A site where charged and polar side chains mingle with greasy ones poses a double problem: a binder must cover the hydrocarbon while finding partners for the polar groups it takes from water. Such a site, formed by helices and loops, lies on a DUF2314 domain-containing protein from Weeksellaceae, approached here with an 86-residue minibinder. All structures and outcomes below come from computed models of the interface, and no affinity has been measured.

Target sequence: MKYTFLAIAFATLLSSCGKKTEDAGVNAYKGLDKQKQEHKDLDSIGKEAQQTFDDFKLALSMKDTTTTNFMIQQKYQIPKSELKEGIWVSDIVNDNDTFKGIVNSTPQYIKELKVGDTITIDPNKIGDWMYYKGDKMIGGFTIKYLRSKLDDKQRAEFDKQYKVKFED

Starting binder: MKKPEYAPVIRVDDDEIELLVEDDDDDIRIVVPKESFKPNAQFSGLSGRATAIVTWEGHEYLVELSPFPDEDSDRPSYAAYVERLD

The predicted pose of the binder on its target:
């Protein structure tokens, strides 16, 4: 009696696997080029962040009371994947030109890291950097890039996460 | 599927999406529950990008979903990056 009910439920699940699939239209494929370009643009922006990291170093060293929220994003390979996860670190310290920071948010895929861990920055793995000067974000190249693709409603919601003003 | 692919989202329902991954020999149709997607922590709310790991027909996939403006609709269309992890 029990196994009869299980067999019926299993057959029903197999029938669900036969869902009708609609053919992809022209609009479904238009996004592929945009997504490829976005990945390329983010890679280029990461190179820019690496090339301008001296500006971050200088600002950090000046200890200006109007500068806050110094953060670096370091890229990590997602296990078994060609994608990388950017891990933001805060509380940046410079130890004889070796930079260290504290993991600021829980990684989605990099299981060996957790909030509060100290990492050493590899300049070749920097994907972005930022700090606030007053109410303006300096750097944050990936943040500004991705924000620029949002419409007005999406930008308003996005901006709630930050205590700075963005230029539209 | 042996390498990462950029795949169209061919169906968006209330609870799930369907991807078409074109392969040399066979097309692969992967269904992902919408609830499986998590916003990227560094880009939460940004452009609507999200990622999921899904098990489909015995294999594990990473899927990154990206919206784009659709000139023929008030709603965004979607594209996917798909990578088999096993």
């Amino acid at each position: 009696m029990k196994y009869t009910f299980l067999a019926i439920a299993f057959a029903t699940l197999l029938s669900s696997c036969g869902k009708k699939t609609e053919d992809a239209g022209v609009n479904a494929y238009k996004g592929l080029d945009k997504q490829k370009q976005e990945h390329k643009d983010l890679d280029s922006i990461g190179k820019e962040a690496q090339q301008t990291f001296d500006d971050f170093k200088l600002a950090l060293s000046m200890k200006d009371t109007t500068t806050t929220n110094f953060m670096i994003q370091q890229k990590y390979q997602i296990p078994k994947s060609e994608l990388k996860e950017g891990i933001w670190v805060s509380d940046i310290v410079n130890d004889n030109d070796t930079f260290k920071g504290i993991v600021n948010s829980t990684p989605q895929y990099i299981k060996e890291l957790k909030v509060g861990d100290t990492i050493t920055i590899d300049p070749n793995k920097i994907g972005d950097w930022m700090y606030y000067k007053g109410d303006k974000m300096i750097g944050g190249f990936t943040i500004k890039y991705l924000r620029s693709k949002l419409d007005d409603k999406q930008r308003a919601e996005f901006d709630k996460q930050y205590k700075v003003k963005f230029e539209d | 599927m042996k390498k990462p692919e950029y795949a169209p989202v061919i169906r968006v329902d209330d609870d799930e999406i369907e991807l078409l991954v074109e392969d040399d020999d066979d097309d692969i149709r992967i269904v992902v529950p919408k609830e499986s997607f998590k916003p990227n922590a560094q880009f939460s709310g940004l452009s609507g990008r999200a990622t999921a790991i899904v098990t489909w027909e015995g294999h594990e996939y990473l899927v990154e979903l990206s919206p784009f403006p659709d000139e023929d609709s008030d709603r965004p269309s979607y594209a996917a990056y798909v990578e088999r992890l096993d």

Each design makes substitutions in the parent, the best binder up to that point, and is compared with it. Residues belong to the binder unless assigned to the target.

## Design 1: K38A, A52P and F68Y

Loop residue Lys38 grazes target Gln108, strand residue Ala52 grazes target Tyr109, and loop residue Phe68 lies against target Lys30, Gly31 and Lys34. Together the substitutions are predicted to be harmful, and the parent stays. The model cannot place the variant reliably. Proline may disrupt the strand, but the shortened lysine or added hydroxyl could also be responsible.

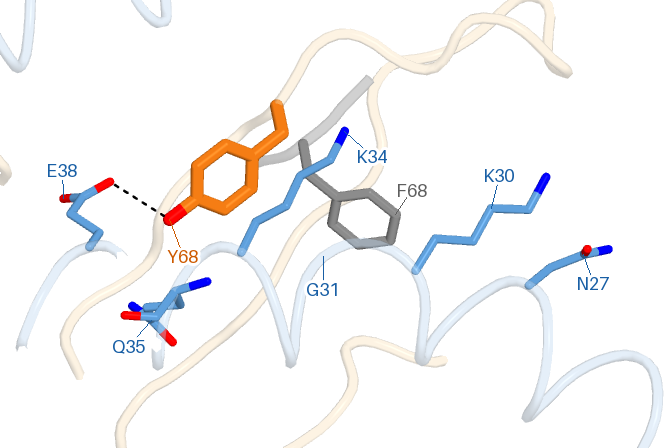
F68Y near target Lys30, Gly31 and Lys34, with the old side chain gray, the new one orange and target residues blue. Each close-up shows one of several predicted models, with close polar atoms joined by dashes; the text goes by what most predictions agree on, which may be fewer bonds.

## Design 2: N40S, R49P and R75F

Arg49, on a strand, forms a salt bridge with target Glu38. In the loops, Asn40 brushes target Gln108 and Arg75 has no lasting partner. This design is predicted to bind more tightly and becomes the parent. Pro49 rests on target Leu146, Phe75 on target Cys17 and Ala41 on target Glu85, while Ser40 remains marginal. New nonpolar contact may outweigh the lost ion pair, though no single substitution can be credited.

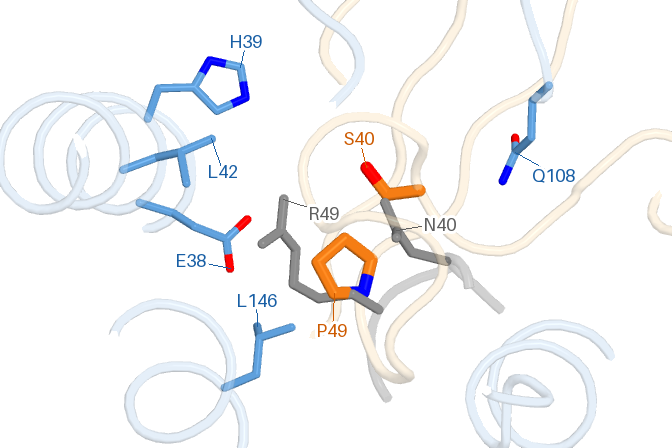
R49P and N40S with target Glu38, Gln108 and Leu146.

## Design 3: S47E

Loop residue Ser47 makes only glancing contact with target Ala9, Leu146 and Phe158. Glutamate is predicted to be helpful and is carried forward. It merely skims target Leu150 and Gln154, but the binder shifts: Phe43 gains target Leu150 and Phe158, and Gln42 makes a backbone hydrogen bond to target Gln161. Contacts with target Phe10, Leu14 and Glu85 lapse. The benefit probably comes indirectly, from better seating of the loop on a hydrophobic patch.

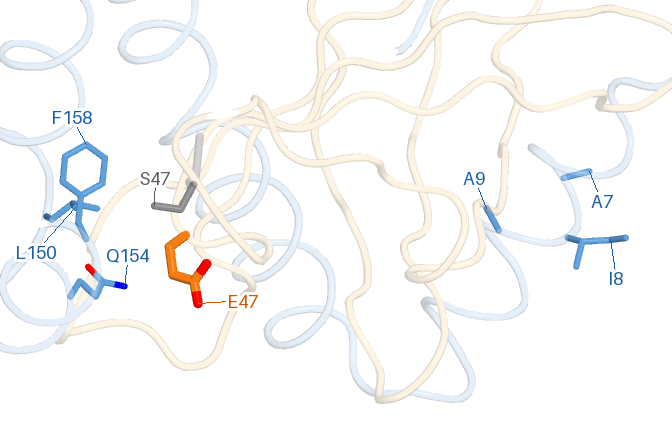
S47E with target Ala9, Leu150, Gln154 and Phe158.

## Design 4: K38L

In this parent, Lys38 lies along target Gln108. With leucine, the design is expected to be a much weaker binder and is set aside. Leu38 hardly reaches the glutamine, and as the binder moves, Phe43 leaves target Leu150. A long, flexible chain with a polar tip seems to suit this neighbor better than a branched hydrocarbon.

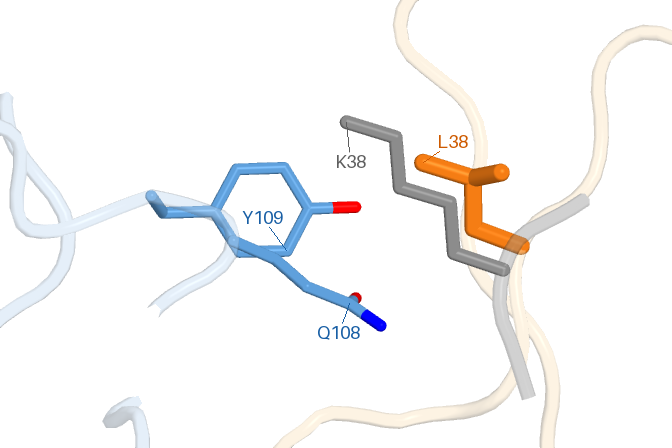
K38L beside target Gln108 and Tyr109.

## Design 5: F43H, S73E and E83R

Phe43 sits against target Leu146, Leu150 and Phe158, while Ser73 has no regular contact. Strand residue Glu83 hydrogen-bonds to target Ser81 and the backbone of target Glu82, despite the nearby like charge. The combination is predicted to be very harmful and is dropped. No dependable pose emerges. Polar histidine may fit the greasy patch poorly, and arginine cannot accept glutamate's hydrogen bonds, but these effects are not separated.

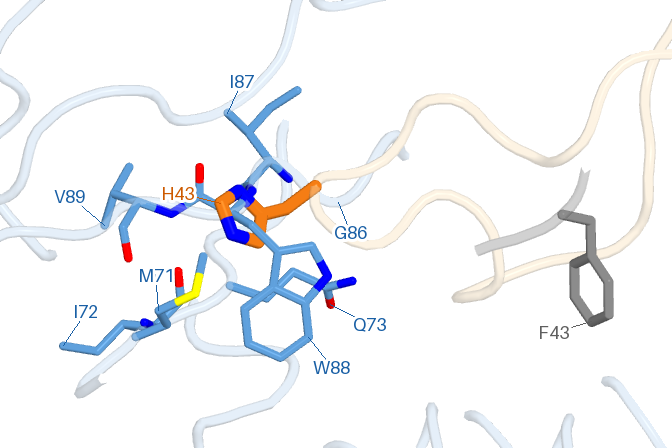
F43H, with the variant laid onto the parent's pose, near target Gly86, Ile87 and Trp88.

## Design 6: E47A, A52F and A79M

Glu47 skims target Leu150 and Gln154, Ala52 grazes target Tyr109, and strand residue Ala79 nestles against target Gly31, Leu32 and Gln35. The variant is predicted to bind far more weakly, so the parent stands. Its placement is uncertain. Methionine may be too large so close to the helix, although the bulky Phe52 or the loss of Glu47 could contribute.

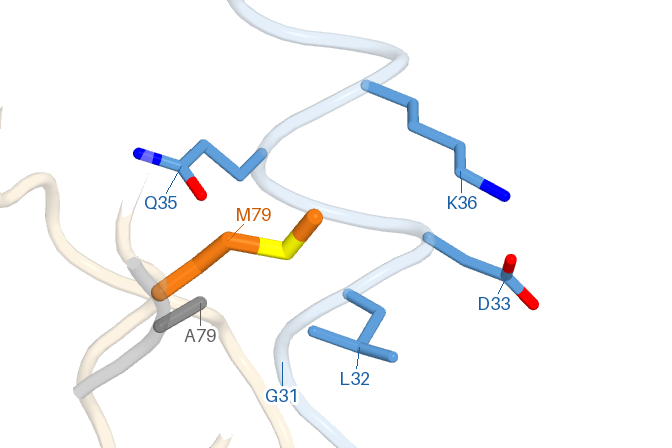
A79M, with the variant laid onto the parent's pose, beside target Gly31, Leu32 and Gln35.

## Design 7: E18I, P39D and Y81L

Glu18 makes no stable contact, and loop residue Pro39 has a backbone hydrogen bond to target Gln108. Tyr81, on a strand, covers target His39 and Leu83 and has a backbone hydrogen bond to target Gln35. A much weaker binder is expected, and none of the substitutions is kept. The model settles on no convincing complex. Losing proline's rigidity or tyrosine's broad ring are plausible but unseparated causes.

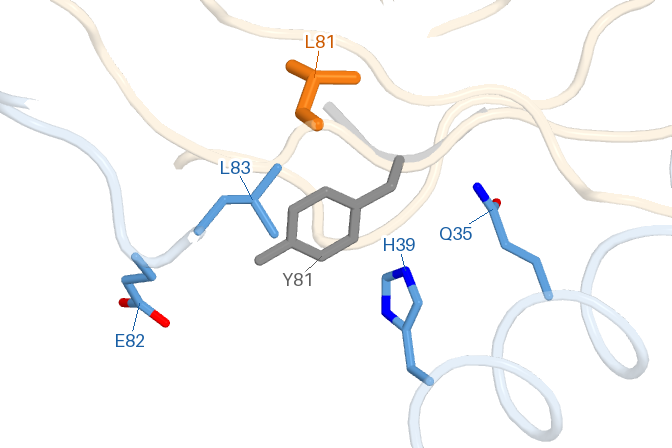
Y81L, with the variant laid onto the parent's pose, near target Gln35, His39 and Leu83.

## Design 8: F68N

The ring of Phe68 spans target Lys30, Gly31 and Lys34. Asparagine is predicted to be severely harmful, and phenylalanine stays. Asn68 only brushes target Lys34. The binder slides, gaining contacts through Tyr6 and Ala41 but parting from target Tyr29, Leu150 and Gln161. Glycine leaves a flat spot on a helix, here flanked by lysine methylenes, which a phenyl ring probably covers far better than a small amide.

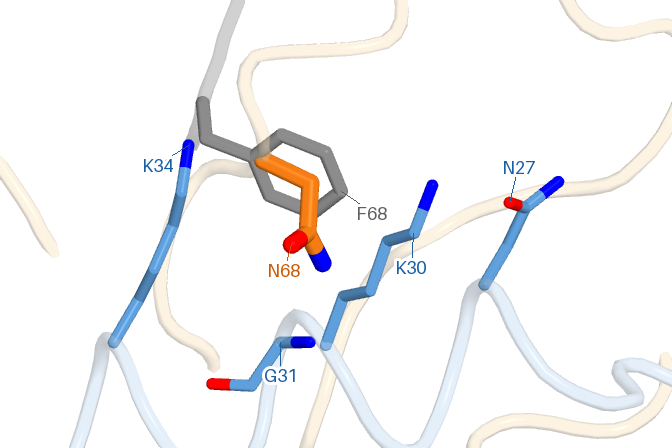
F68N against target Lys30, Gly31 and Lys34.

## Design 9: P8S, S66R and F75I

Loop residue Pro8 rests on target Ala28 and Tyr29, and strand residue Ser66 hydrogen-bonds to target Gln35 and Glu38. Phe75 no longer has a consistent partner. This set is predicted to bind much more weakly and is discarded. With no trustworthy pose, the cause stays open: serine may lose proline's nonpolar contact, or arginine may crowd a close polar fit.

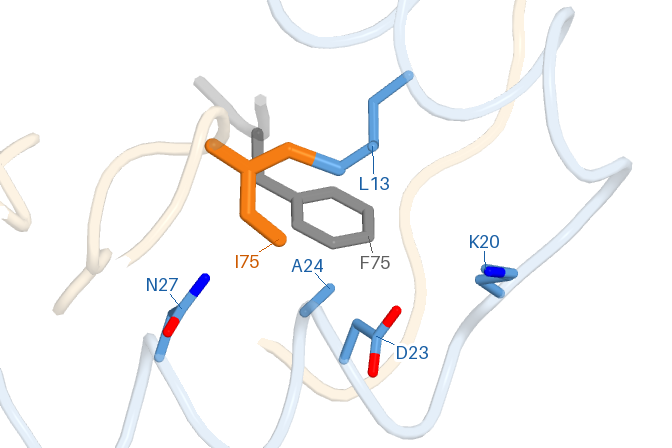
F75I near target Leu13, Lys20 and Ala24.

## Design 10: I53T

Ile53 extends from a strand to press on target Tyr109. Threonine is predicted to be very harmful, leaving the parent unchanged. The variant cannot be positioned with confidence. Both side chains are beta-branched and suit strands, so the likely loss is hydrocarbon surface against the aromatic ring.

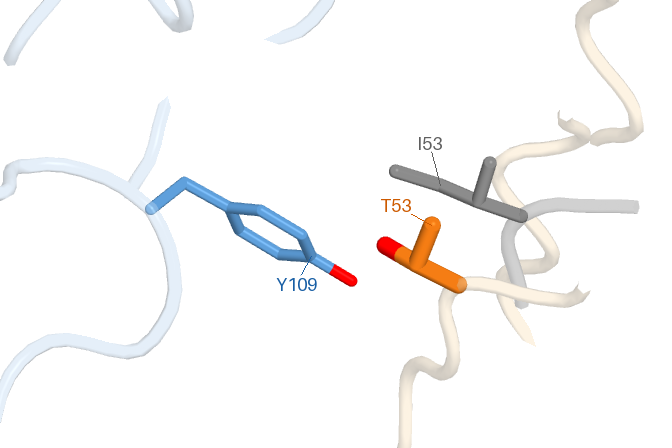
I53T beside target Tyr109.

## Design 11: A79S

The methyl group of Ala79 fits against target Gly31, Leu32 and Gln35. With serine the design is expected to be a stronger binder, and it becomes the parent. Ser79 stays against target Gly31 and Leu32 while hydrogen-bonding to the former's backbone and to target Gln35. As the pose adjusts, that glutamine gains a hydrogen bond from Glu64 and loses those with Ser66 and the Tyr81 backbone. A hydroxyl apparently satisfies polar groups here while adding little bulk.

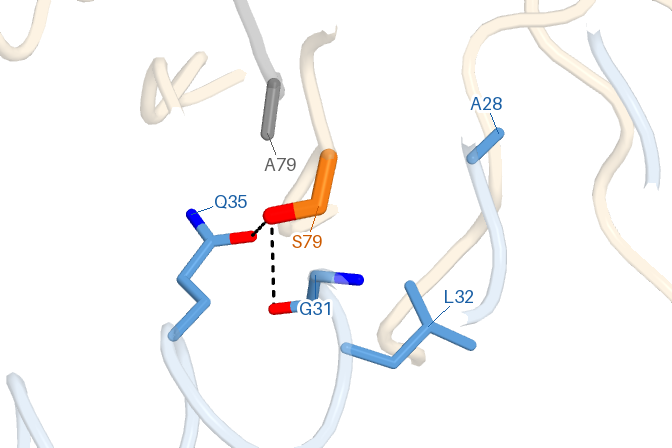
A79S with target Gly31, Leu32 and Gln35.

## Design 12: S79D

Ser79 now hydrogen-bonds to target Gln35 and the backbone of target Gly31. Aspartate is predicted to bind far more weakly, and serine is retained. No reliable pose is found. A carboxylate is larger, costly to bury and unable to donate a hydrogen bond to a backbone carbonyl, so polarity alone seems insufficient.

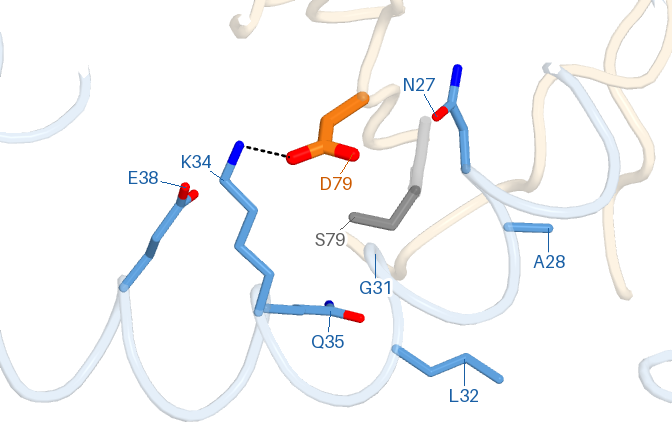
S79D near target Gly31, Leu32 and Gln35.

## Design 13: K34R, E83L and L85P

Loop residue Lys34 grazes target Phe10 and Leu14. Glu83 hydrogen-bonds to target Ser81 and the target Glu82 backbone, and Leu85, near the chain's end, leans on target Lys80 and Ser81. The trio is predicted to be highly harmful and is not adopted. The binding geometry is unresolved. Both variants lacking Glu83 fare badly, suggesting that its hydrogen bonds matter, but both carry other substitutions.

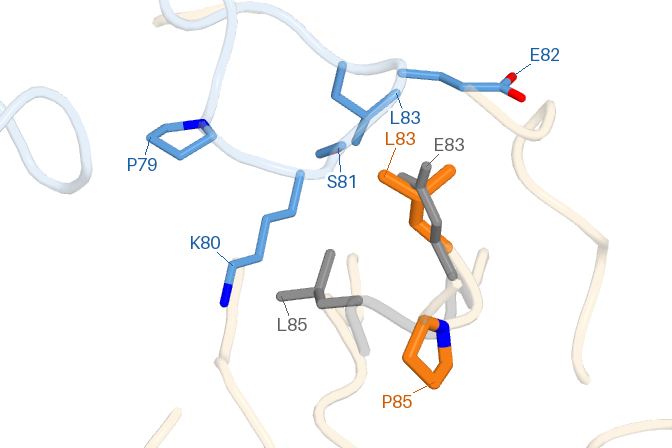
E83L and L85P, with the variant laid onto the parent's pose, along target Lys80, Ser81 and Glu82.

## Design 14: F37I

Loop residue Phe37 has no persistent contact with the target. Isoleucine is predicted to be harmful, so the parent remains. Ile37 just reaches target Leu14, and the pose moves. The contacts do not explain the loss; the ring may support the binder's own loop.

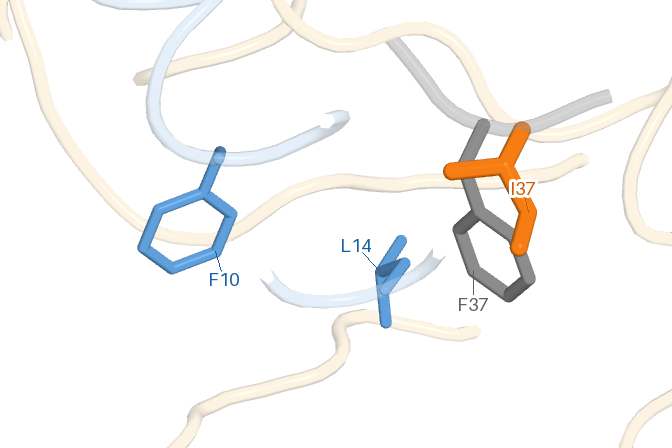
F37I near target Phe10 and Leu14.

## Design 15: D13S and A41G

Both positions lie in loops. Asp13 has no steady partner, whereas Ala41 touches target Glu85 and Tyr109 and shares a backbone hydrogen bond with target Gly86. The pair is predicted to bind more tightly and forms the new parent. Ser13 stays free, and Gly41 only brushes target Gln161. In the shifted pose, however, Glu47 packs against target Leu150, and Asp70 and Asp72 form salt bridges with target Lys30. Glycine's flexibility may allow this reseating, but the removal of a charge at position 13 could also contribute.

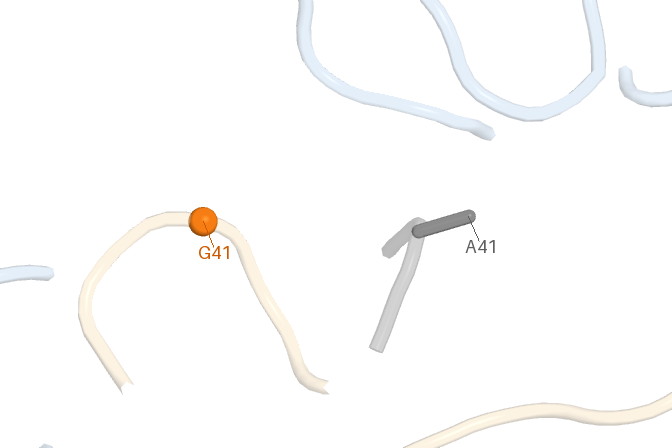
A41G, with the old binder laid onto the new pose and no target residue near enough to draw.

## Design 16: G45L

Gly45 lies in the same loop as Phe43, without a steady contact. The leucine variant is expected to be a weaker binder, and glycine is kept. Leu45 only grazes target Leu150 and Gln154. The binder shifts, Pro8 gains target Leu32, and Lys38 replaces Pro39 in bonding to target Gln108, while Gln42 loses target Phe158 and Gln161. The loop may need a backbone shape that glycine adopts more easily.

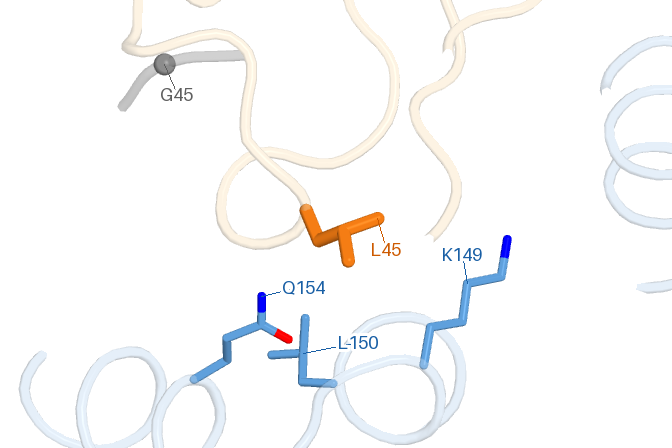
G45L, with the old binder laid onto the new pose, near target Lys149, Leu150 and Gln154.

## What the target wants from a binder

The best overall is design 15, carrying D13S, N40S, A41G, S47E, R49P, R75F and A79S. It has a confidently modelled interface and is predicted to bind much more tightly than the starting binder.

Final binder: MKKPEYAPVIRVSDDEIELLVEDDDDDIRIVVPKESFKPSGQFSGLEGPATAIVTWEGHEYLVELSPFPDEDSDFPSYSAYVERLD

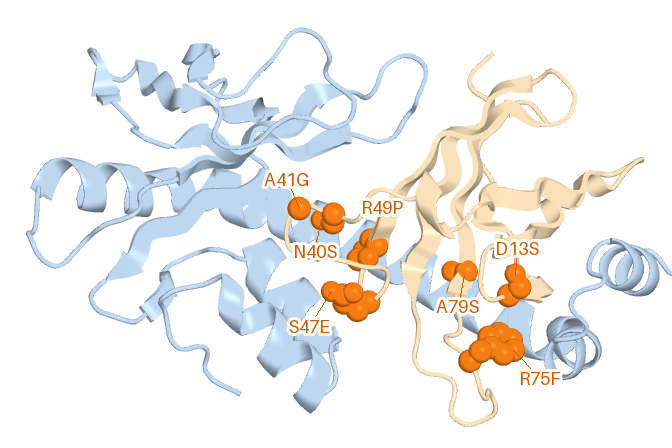
The final complex, with the target pale blue, the binder pale orange and side chains that differ from the start as orange spheres.

Against the target helix bearing Gly31 and Gln35, the predictions favor a phenyl ring at position 68 and a small, neutral hydrogen-bond donor at 79. They also favor hydrophobic Ile53 on target Tyr109, long, polar Lys38 beside target Gln108, and a loop that retains Phe37, Gly45 and Glu47.

Other contacts appear in the model without having been tested singly. Phe43 and Pro49 cover the hydrophobic patch around target Leu146, Tyr6 and Tyr81 lie against target His39, and Pro8 rests on target Tyr29. Glu64 and Glu83 supply hydrogen bonds, and Asp70 and Asp72 pair with target Lys30.

The predictions argue against small polar residues at 53 or 68, a carboxylate and perhaps any bulk at 79, and branched hydrocarbons at 37, 38 or 45. They favor keeping the close-fitting nonpolar contacts and adding polarity where a partner is within reach.